# Antibody Fv design against a 4-oxalocrotonate tautomerase-like protein

The target was a 4-oxalocrotonate tautomerase-like domain-containing protein from Eubacteriales.

Target sequence (residues cited without a prefix): MATIIGVTALPLTKEQQQLCAGVAKGVCDAFHLDINVSSMMLLPSLPPECHGPSVTDQITYFIYTAPNKPDEQKRELVKNVHDATVAVTGDRGKGKVIVIIKEHADNNVGVDGVLRLDAKKS

Starting Fv (heavy chain H: and light chain L:, each numbered sequentially): VH: QVQLVQSGAEVKKPGSSVKVSCKASGGSIRDYSVSWVRQAPGQGLEWMGWISPGWVLTNYAQKFQGRVIITADESSNTAYMELNSLKSEDTAVYYCAKSAVYSDWSSDSPDVRVLDIWGQGTMVTVSS VL: DIVLTQTPLSLPVSLGDQASISCRSSQSLTYSDGTSFLHWYLQKPGQSPKLLIYKASERYSGVPDRFSGSGSGTDFTLKISRVEAEDLGVYFCSQDIPSKPPTFGAGTKLELK

Computed backbone of the complex, before any changes:
Amino acid sequence: MATIIGVTALPLTKEQQQLCAGVAKGVCDAFHLDINVSSMMLLPSLPPECHGPSVTDQITYFIYTAPNKPDEQKRELVKNVHDATVAVTGDRGKGKVIVIIKEHADNNVGVDGVLRLDAKKS
Amino acid sequence: QVQLVQSGAEVKKPGSSVKVSCKASGGSIRDYSVSWVRQAPGQGLEWMGWISPGWVLTNYAQKFQGRVIITADESSNTAYMELNSLKSEDTAVYYCAKSAVYSDWSSDSPDVRVLDIWGQGTMVTVSS
Amino acid sequence: DIVLTQTPLSLPVSLGDQASISCRSSQSLTYSDGTSFLHWYLQKPGQSPKLLIYKASERYSGVPDRFSGSGSGTDFTLKISRVEAEDLGVYFCSQDIPSKPPTFGAGTKLELK
Repeated sequence: MATIIGVTALPLTKEQQQLCAGVAKGVCDAFHLDINVSSMMLLPSLPPECHGPSVTDQITYFIYTAPNKPDEQKRELVKNVHDATVAVTGDRGKGKVIVIIKEHADNNVGVDGVLRLDAKKS
Repeated sequence: QVQLVQSGAEVKKPGSSVKVSCKASGGSIRDYSVSWVRQAPGQGLEWMGWISPGWVLTNYAQKFQGRVIITADESSNTAYMELNSLKSEDTAVYYCAKSAVYSDWSSDSPDVRVLDIWGQGTMVTVSS
Repeated sequence: DIVLTQTPLSLPVSLGDQASISCRSSQSLTYSDGTSFLHWYLQKPGQSPKLLIYKASERYSGVPDRFSGSGSGTDFTLKISRVEAEDLGVYFCSQDIPSKPPTFGAGTKLELK
């Protein structure tokens, strides 16, 4: 499964659902994951008082996933997320699309009060 | 426990369309994908496509692209499959089936998808 | 598309017999971690298919332990240790390799002699 958090200062209006679906699909296709068990969270667009000027036209995605993803899958993910973003943002997406992939081992993930390291014993 | 109940049998003429419903109970259709699979008389199983209602996403088998439309209505908890331009070769039992996903969070393994709950099937007969 | 070839297409048995059904894939269904994307379904006469085995060897909930699956790569086997009347029907193997359409074998009919 993957957990995806998107943050932007770009003024998105009615396109948020299409963006979420496209980005989540792009990540899941690259990592061979089912979209229904992956998490996608897009924060509301940041108002000017909530960000510095260097990120005004930037979209950043934080993608948390299991370790040992092959580099070729990561290359596909980065391309898919960019393409899905630009398909929605068009000319507004001429700024930066930043993708940060964070791999986490079993000892760094907990669900419902149980570390994933311990859930593997079952 | 999820259950899927499909609409009744239909007899159609070539060139017409059919729309089969698949009503879910015991859980929200929003939470999983629904596939459509058909079986011609005496034949094997053929996957047609799926819908993920919670994501508003569909995927169609290339053979059916342009003829099949898969939709869902979350308020009635019902999925639909419409097949257009019917031919005699489309005579089959049409099944809806719910996906179940087996994930391993701690590895780079791909998710495994199976069809764990099936509707009872809908016979569609196409004859002149 | 991935082709699944089942043998035999018809398997006559007596109740209490052991039965063995083969599924061969046109390409490997096993990921580098040993996970196999091969599943088995049973369709009893007049019924919809039901999931029996997933990931080559895992029994679905409620499936009796007389059913076992094995194999990896391109060759997979479903075995029934003691055939009961409720086991009669058509067995399909299926694959869900990532990024490809799922496909099914043509089926193996388990029937009384």

All structures and binding effects described here were predicted by computer, and none was measured.

## CDR-H2 and CDR-H3 around target residues 21–37

Round 1 put tryptophan in place of H:Leu57, which pushed predicted binding sharply downward. In CDR-H2, the leucine had rested against Ala21 and Lys25 on a helical part of the target. The variant yielded no reliable pose, so the tryptophan's contacts could not be read. A large, rigid indole may simply not fit where a compact aliphatic side chain lay against the helix.

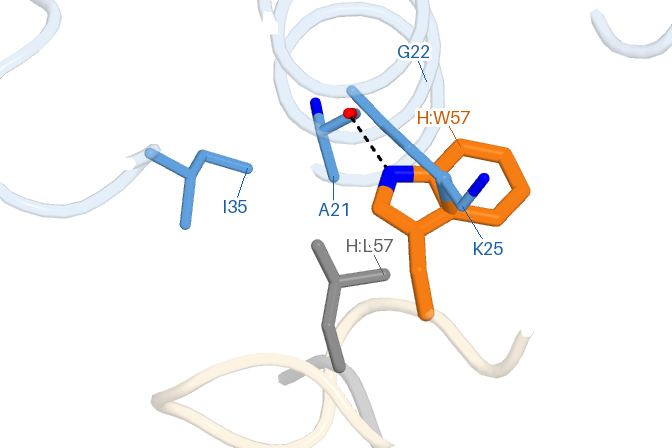
Tryptophan in place of H:Leu57 near Ala21, Gly22, Lys25 and Ile35, with the old side chain gray, the new one orange and target residues blue. Dashes in these pictures mark polar contacts in a single prediction; the text follows the consensus of the predictions, so the two can differ.

Round 2 combined alanine in place of H:Val101 with isoleucine in place of H:Pro110. Predicted affinity was far lower than that of the incumbent, the best design so far. In CDR-H3, the valine had leaned on Asp34 and Val37, and the proline on His32. Again the complex could not be modelled with confidence. Alanine offers less packing surface and replacing proline frees the backbone, so either substitution could have unsettled the loop.

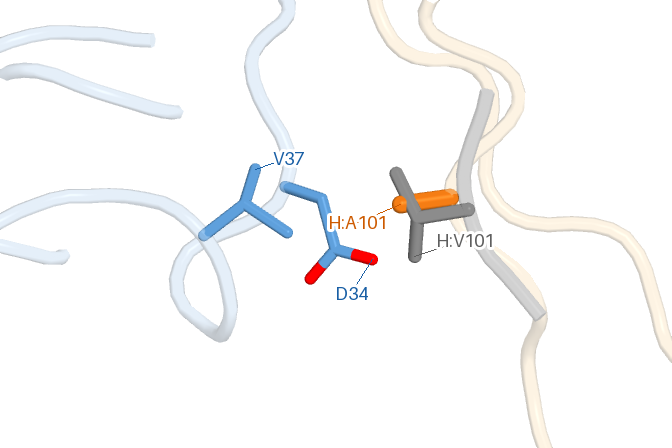
Alanine in place of H:Val101, with target Asp34 and Val37.

Round 3 tried tyrosine in place of H:Ser52, and predicted binding improved greatly. This CDR-H2 serine had made a hydrogen bond to Asn36. The tyrosine instead hydrogen-bonded to Asp34 and lay along Asp34, Ile35 and Asn36. Its ring probably filled space that serine left empty while still offering a polar tip.

That apparently outweighed several losses: the hydrogen bonds from H:Ser33 to Asn36 and from H:Trp55 to the Ile35 backbone, and the contact of H:Val101 with Val37. The variant became the incumbent.

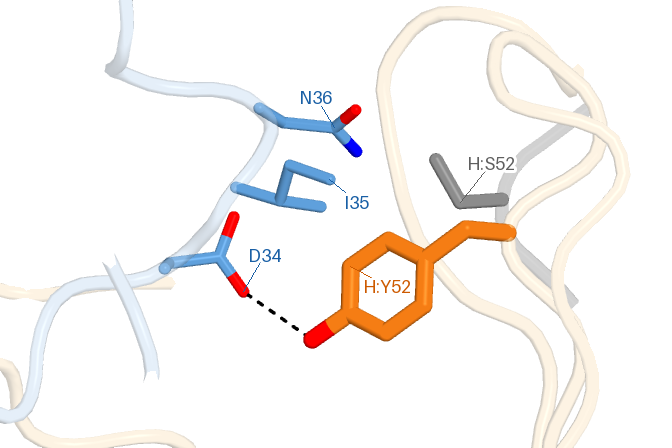
Tyrosine in place of H:Ser52, with target Asp34, Ile35 and Asn36.

Round 4 introduced histidine in place of H:Tyr32 and phenylalanine in place of H:Pro110. The modelled association was disfavored relative to the incumbent. In CDR-H1, histidine only grazed Asn36, as tyrosine had. The phenylalanine did not keep the proline's contact with His32 or find a lasting alternative, and neighboring H:Asp111 lost its hydrogen bond to the Asp34 backbone. This suggested a disturbed CDR-H3, although the two substitutions were not separated.

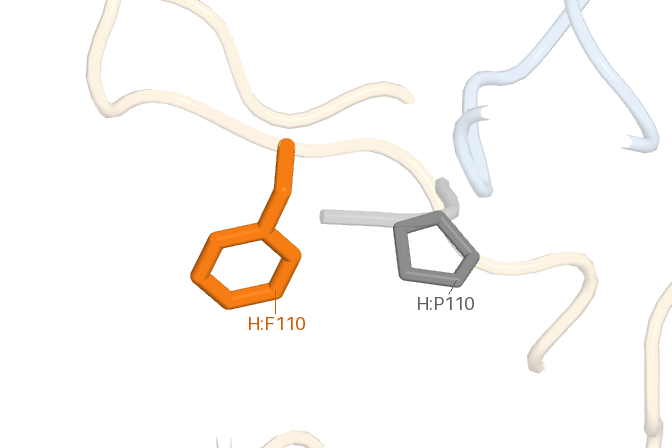
Phenylalanine in place of H:Pro110, with the old binder overlaid on the new pose and no target residue near enough to draw.

Round 5 paired serine in place of H:Asp111 with glycine in place of H:Arg113. Computationally, this binder bound far less favorably than the incumbent. The aspartate had made a backbone-to-backbone hydrogen bond with His32, packed against Leu33 and Asp34, and hydrogen-bonded to the Asp34 backbone. The arginine had formed a salt bridge with Asp34. No dependable pose emerged after both residues gripping this target loop were changed, and the responsibility could not be divided between them.

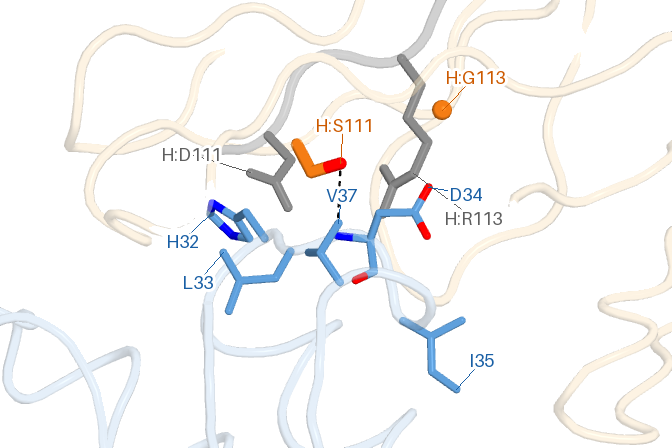
Serine in place of H:Asp111 and glycine in place of H:Arg113, with target His32, Leu33, Asp34, Ile35 and Val37.

Round 6 put asparagine in place of H:Leu57, which drove predicted binding steeply downward. Asparagine is close to leucine in size, but it lost Ala21 and only brushed Lys25. H:Asp111 also stopped packing against Asp34. An amide is a poor partner for an alanine methyl group and the hydrocarbon stem of a lysine. Together with round 1, this suggested that the site needed both nonpolar character and moderate size.

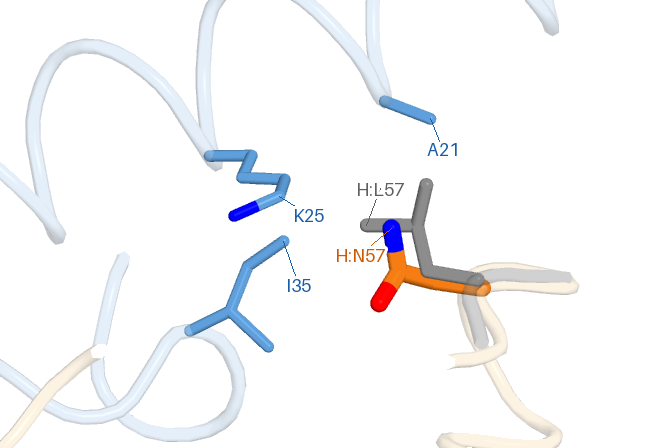
Asparagine in place of H:Leu57, with target Ala21, Lys25 and Ile35.

## CDR-H3 at the target's 67–70 loop

Round 7 brought aspartate in place of H:Ser107 and asparagine in place of H:Asp108. Predicted affinity was higher than the incumbent's. The serine had scarcely reached Ala66, whereas the new aspartate hydrogen-bonded to Asn68. Position 108 gave up a salt bridge with Lys69 but still packed against Asn68 and Lys69. It also gained hydrogen bonds to Lys69 and to the backbones of Pro67 and Asn68.

Elsewhere, H:Asp104 gained a salt bridge with Lys120 and H:Ser106 packed against that lysine, while H:Pro110 left His32. An amide can both donate and accept hydrogen bonds, which may suit this polar loop, but neither substitution was tested alone. Both were carried forward.

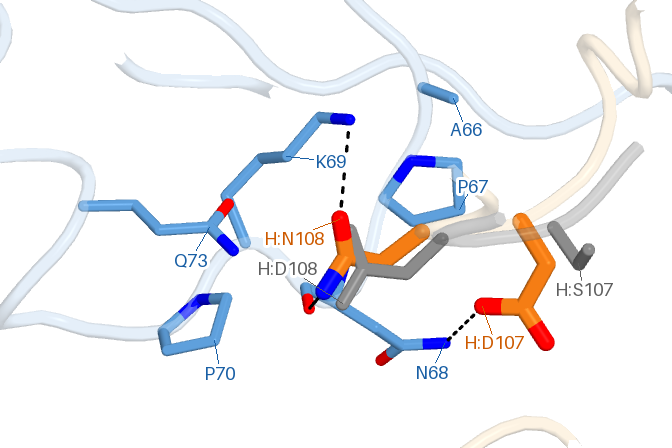
Aspartate in place of H:Ser107 and asparagine in place of H:Asp108, with target Ala66, Pro67, Asn68, Lys69, Pro70 and Gln73.

## CDR-H1, CDR-L1 and CDR-H3 around target residues 32–36

Round 8 tested phenylalanine in place of H:Tyr32, and predicted binding was essentially unchanged. Both rings made only glancing contact with Asn36, so the hydroxyl seemed to contribute little. H:Arg113 lost a hydrogen bond to the Leu33 backbone without evident cost. The incumbent kept its tyrosine.

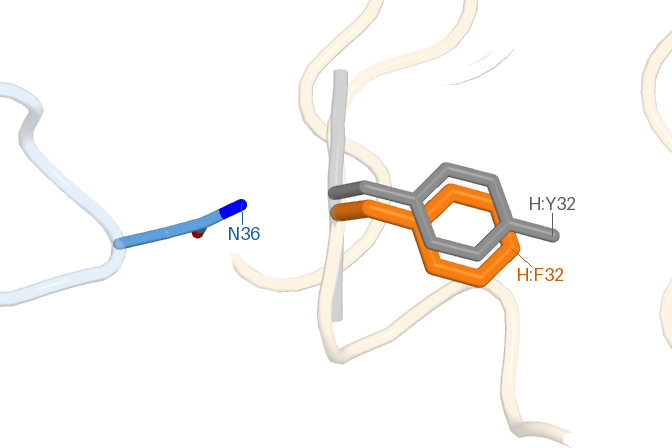
Phenylalanine in place of H:Tyr32, with target Asn36.

Round 9 placed tryptophan at L:Tyr31, and the modelled association was on par with the incumbent's. This CDR-L1 tyrosine had packed against His32 and hydrogen-bonded to Gln73. Tryptophan kept the packing and dropped the hydrogen bond. Either that bond mattered little or the broader ring compensated for it. The substitution was not kept.

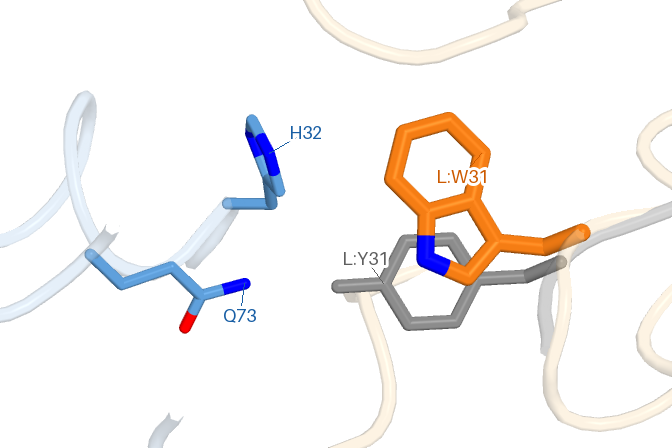
Tryptophan in place of L:Tyr31, with target His32 and Gln73.

Round 10 used isoleucine in place of H:Arg113. Computationally, the variant bound comparably to the incumbent, which was retained. Isoleucine still packed against Asp34 but could form neither the salt bridge nor the hydrogen bond to the Leu33 backbone. H:Asp104 and H:Ser106 also let go of Lys120.

The positive charge therefore appeared dispensable, perhaps because water competes strongly for exposed charges. In light of round 5, having a side chain to pack here may have mattered more.

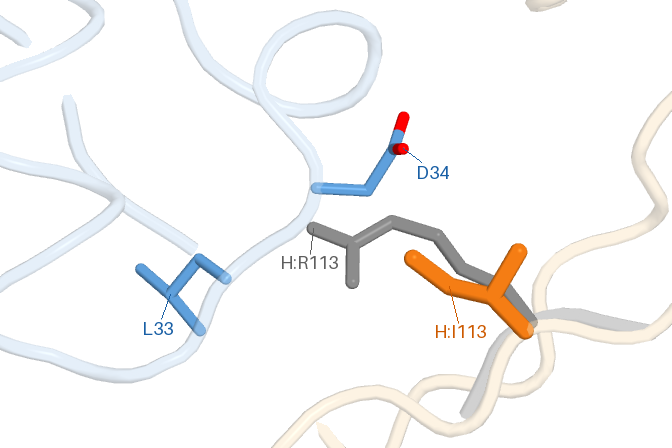
Isoleucine in place of H:Arg113, with target Leu33 and Asp34.

## The middle of CDR-H3 and the edge of CDR-H2

Round 11 combined lysine in place of H:Ser103 with alanine in place of H:Ser106, which pushed predicted binding downward. The lysine packed against Val37, which the serine had hardly reached, and H:Trp105 gained contact with Val111. The alanine, however, lost the hydrogen bond and packing with Lys120 and only skimmed Asp106, Arg116, Ala119 and Lys121.

The salt bridge from H:Asp104 to Lys120 also disappeared, as did the hydrogen bonds from H:Asp107 to Asn68 and from H:Asn108 to the Pro67 backbone. Since round 10 had tolerated the loss of Lys120, the weaker hold on the 67–70 loop was the likelier cost. Which substitution caused it remained unknown.

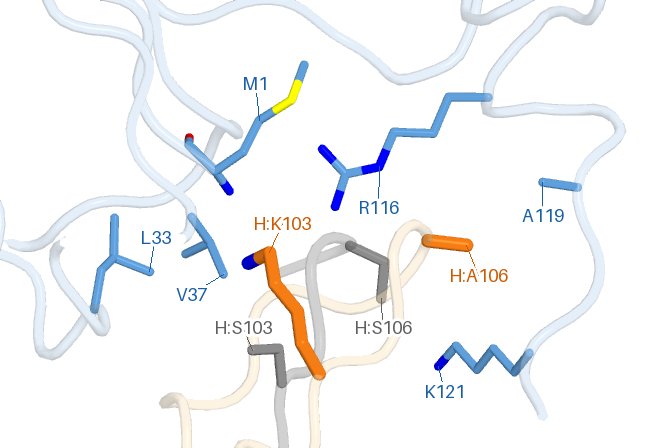
Lysine in place of H:Ser103 and alanine in place of H:Ser106, with the old binder overlaid on the new pose and target Met1, Leu33, Val37, Arg116, Ala119 and Lys121.

Round 12 put glycine in place of H:Val56, and predicted affinity was similar to the incumbent's. The valine had made only marginal contact with Gln17, and glycine made no consistent contact. Unlike its neighbor H:Leu57, this side chain apparently did little at the interface. The incumbent stood.

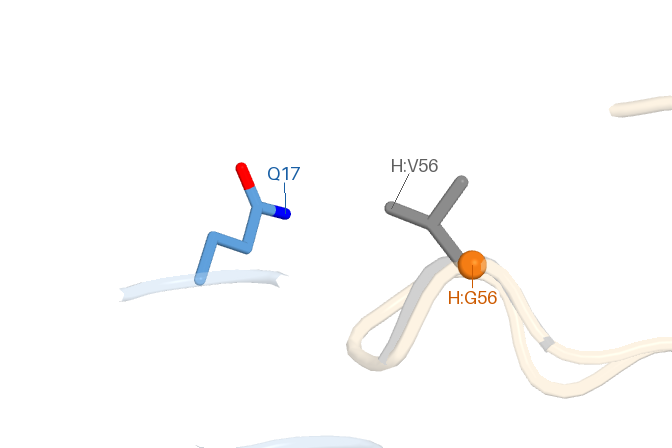
Glycine in place of H:Val56, with target Gln17.

## The target's 32–36 stretch and surrounding binder loops

Round 13 paired glycine in place of H:Asp111 with leucine in place of L:Tyr31, and predicted binding was greatly reduced. Glycine retained only faint contact with His32 and Leu33, losing both hydrogen bonds to the target backbone. Leucine still packed against His32 but lacked the bond to Gln73.

Farther along CDR-H3, H:Trp105 traded Met1 and Arg116 for Lys120, H:Asp107 gained a salt bridge with Arg116, and H:Asp104 lost its bridge to Lys120. Because the Gln73 bond had been expendable in round 9, suspicion fell mainly on glycine loosening the loop, though a cost from leucine could not be excluded.

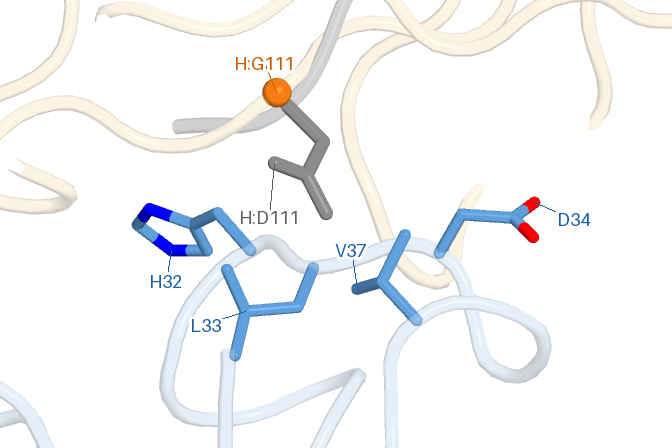
Glycine in place of H:Asp111, with target His32, Leu33, Asp34 and Val37.

Round 14 tried phenylalanine in place of H:Asp31, and the modelled association was about level with the incumbent's. Both residues sat at the fringe of Asn36. This CDR-H1 position seemed too peripheral for a change from acidic to aromatic to register, and the substitution was set aside.

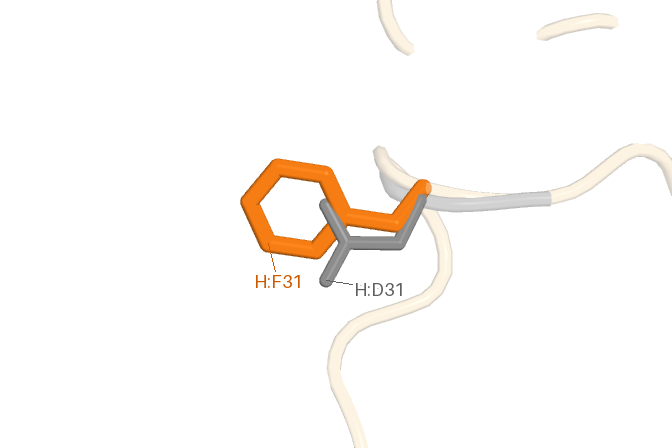
Phenylalanine in place of H:Asp31, with no target residue near enough to draw.

Round 15 introduced lysine in place of H:Asp111. Computationally, this binder bound less favorably than the incumbent. Lysine preserved the backbone pairing with His32 and the contact with Leu33, but lost both the packing and the hydrogen bond at Asp34, despite its complementary charge.

The binder shifted on the target. H:Asp31 gained a backbone hydrogen bond to Asn36 and H:Trp105 reached Val111, while H:Asp104 and H:Ser106 lost Lys120. A backbone NH needs a nearby acceptor, which aspartate can supply and lysine's long, positive side chain cannot. That may explain the decline.

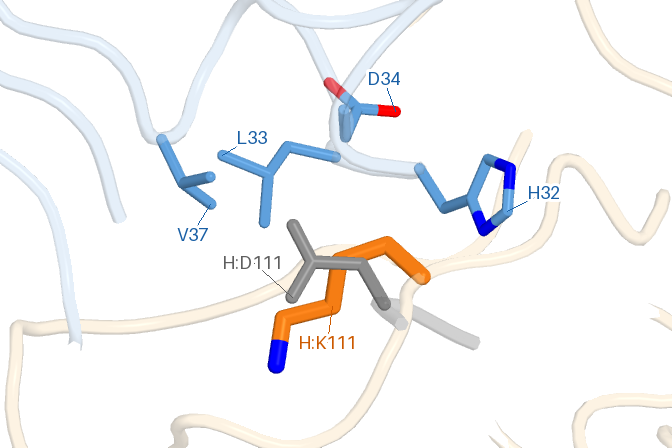
Lysine in place of H:Asp111, with target His32, Leu33, Asp34 and Val37.

Round 16 combined serine in place of H:Tyr32 with arginine in place of H:Tyr52, which sent predicted binding far downward. Position 32 gained a backbone hydrogen bond to Asn36. The arginine formed a salt bridge with Asp34 and still touched Ile35, but no longer packed against Asp34 or Asn36. A flexible, charged side chain was probably a poor replacement for the ring's broad surface. Removing the aromatic residue at position 32 might also have weakened the binder's own packing.

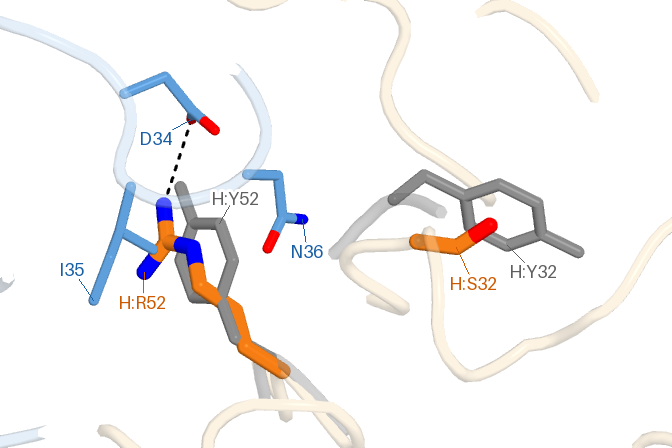
Serine in place of H:Tyr32 and arginine in place of H:Tyr52, with target Asp34, Ile35 and Asn36.

Round 17 paired serine in place of H:Asp111 with lysine in place of L:Ser36, and predicted affinity was higher than the incumbent's. Serine preserved the aspartate's whole pattern: backbone pairing with His32, packing against Leu33 and Asp34, and the hydrogen bond to the Asp34 backbone. Neither residue at position 36 of CDR-L1 made lasting contact with the target, and H:Asp104 and H:Ser106 lost Lys120.

The contacts did not explain the gain. Both substitutions made the binder less negative, which might help near Asp34, but neither could be credited alone. Serine's fit here also cast more suspicion on the glycine at position 113 in round 5, although the surrounding sequence had since changed. Both substitutions were kept.

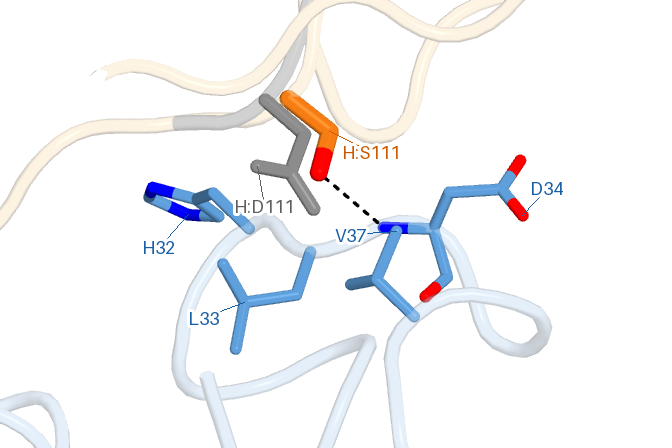
Serine in place of H:Asp111, with target His32, Leu33, Asp34 and Val37.

## What the predictions favored at this target

The best design overall came from round 17 and carried H:Tyr52, H:Asp107, H:Asn108, H:Ser111 and L:Lys36. It was predicted to bind far better than the starting Fv, with a confidently modelled interface.

Final Fv: VH: QVQLVQSGAEVKKPGSSVKVSCKASGGSIRDYSVSWVRQAPGQGLEWMGWIYPGWVLTNYAQKFQGRVIITADESSNTAYMELNSLKSEDTAVYYCAKSAVYSDWSDNSPSVRVLDIWGQGTMVTVSS VL: DIVLTQTPLSLPVSLGDQASISCRSSQSLTYSDGTKFLHWYLQKPGQSPKLLIYKASERYSGVPDRFSGSGSGTDFTLKISRVEAEDLGVYFCSQDIPSKPPTFGAGTKLELK

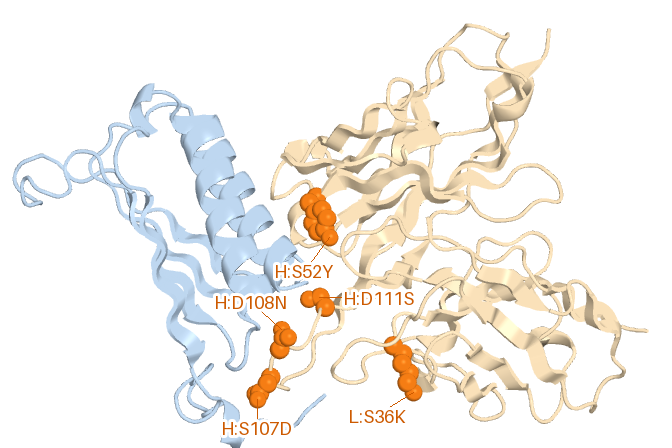
The final complex, with the target pale blue, the binder pale orange and side chains that differ from the start as orange spheres.

The predictions favored a close fit along the target's His32 to Asn36. That meant an aromatic ring with a polar tip at H:52, and a short hydrogen-bonding residue at H:111 to engage the backbone. Either arginine or isoleucine could pack against Asp34 from H:113. H:Val101 also lay against Asp34, while L:Pro98 and an aromatic residue at L:31 covered His32.

At Ala21 and Lys25, the models preferred a medium-sized nonpolar side chain, H:Leu57, beside H:Trp55 on Ala21, Ala24, Ile35 and Met40. At Asn68 and Lys69, they favored the hydrogen-bonding pair H:Asp107 and H:Asn108. H:Trp105 extended the interface to Arg116 and Lys121. Contacts with Lys120 seemed optional, and H:31 and H:56 tolerated the substitutions tried.

The predictions argued against a bulky or polar residue at H:57 and against lysine at H:111. Less certainly, since these came in pairs, they disfavored arginine at H:52, glycine at H:111 or H:113, and large hydrophobic replacements for H:Pro110. Overall, they rewarded close packing and well-placed hydrogen bonds more consistently than salt bridges.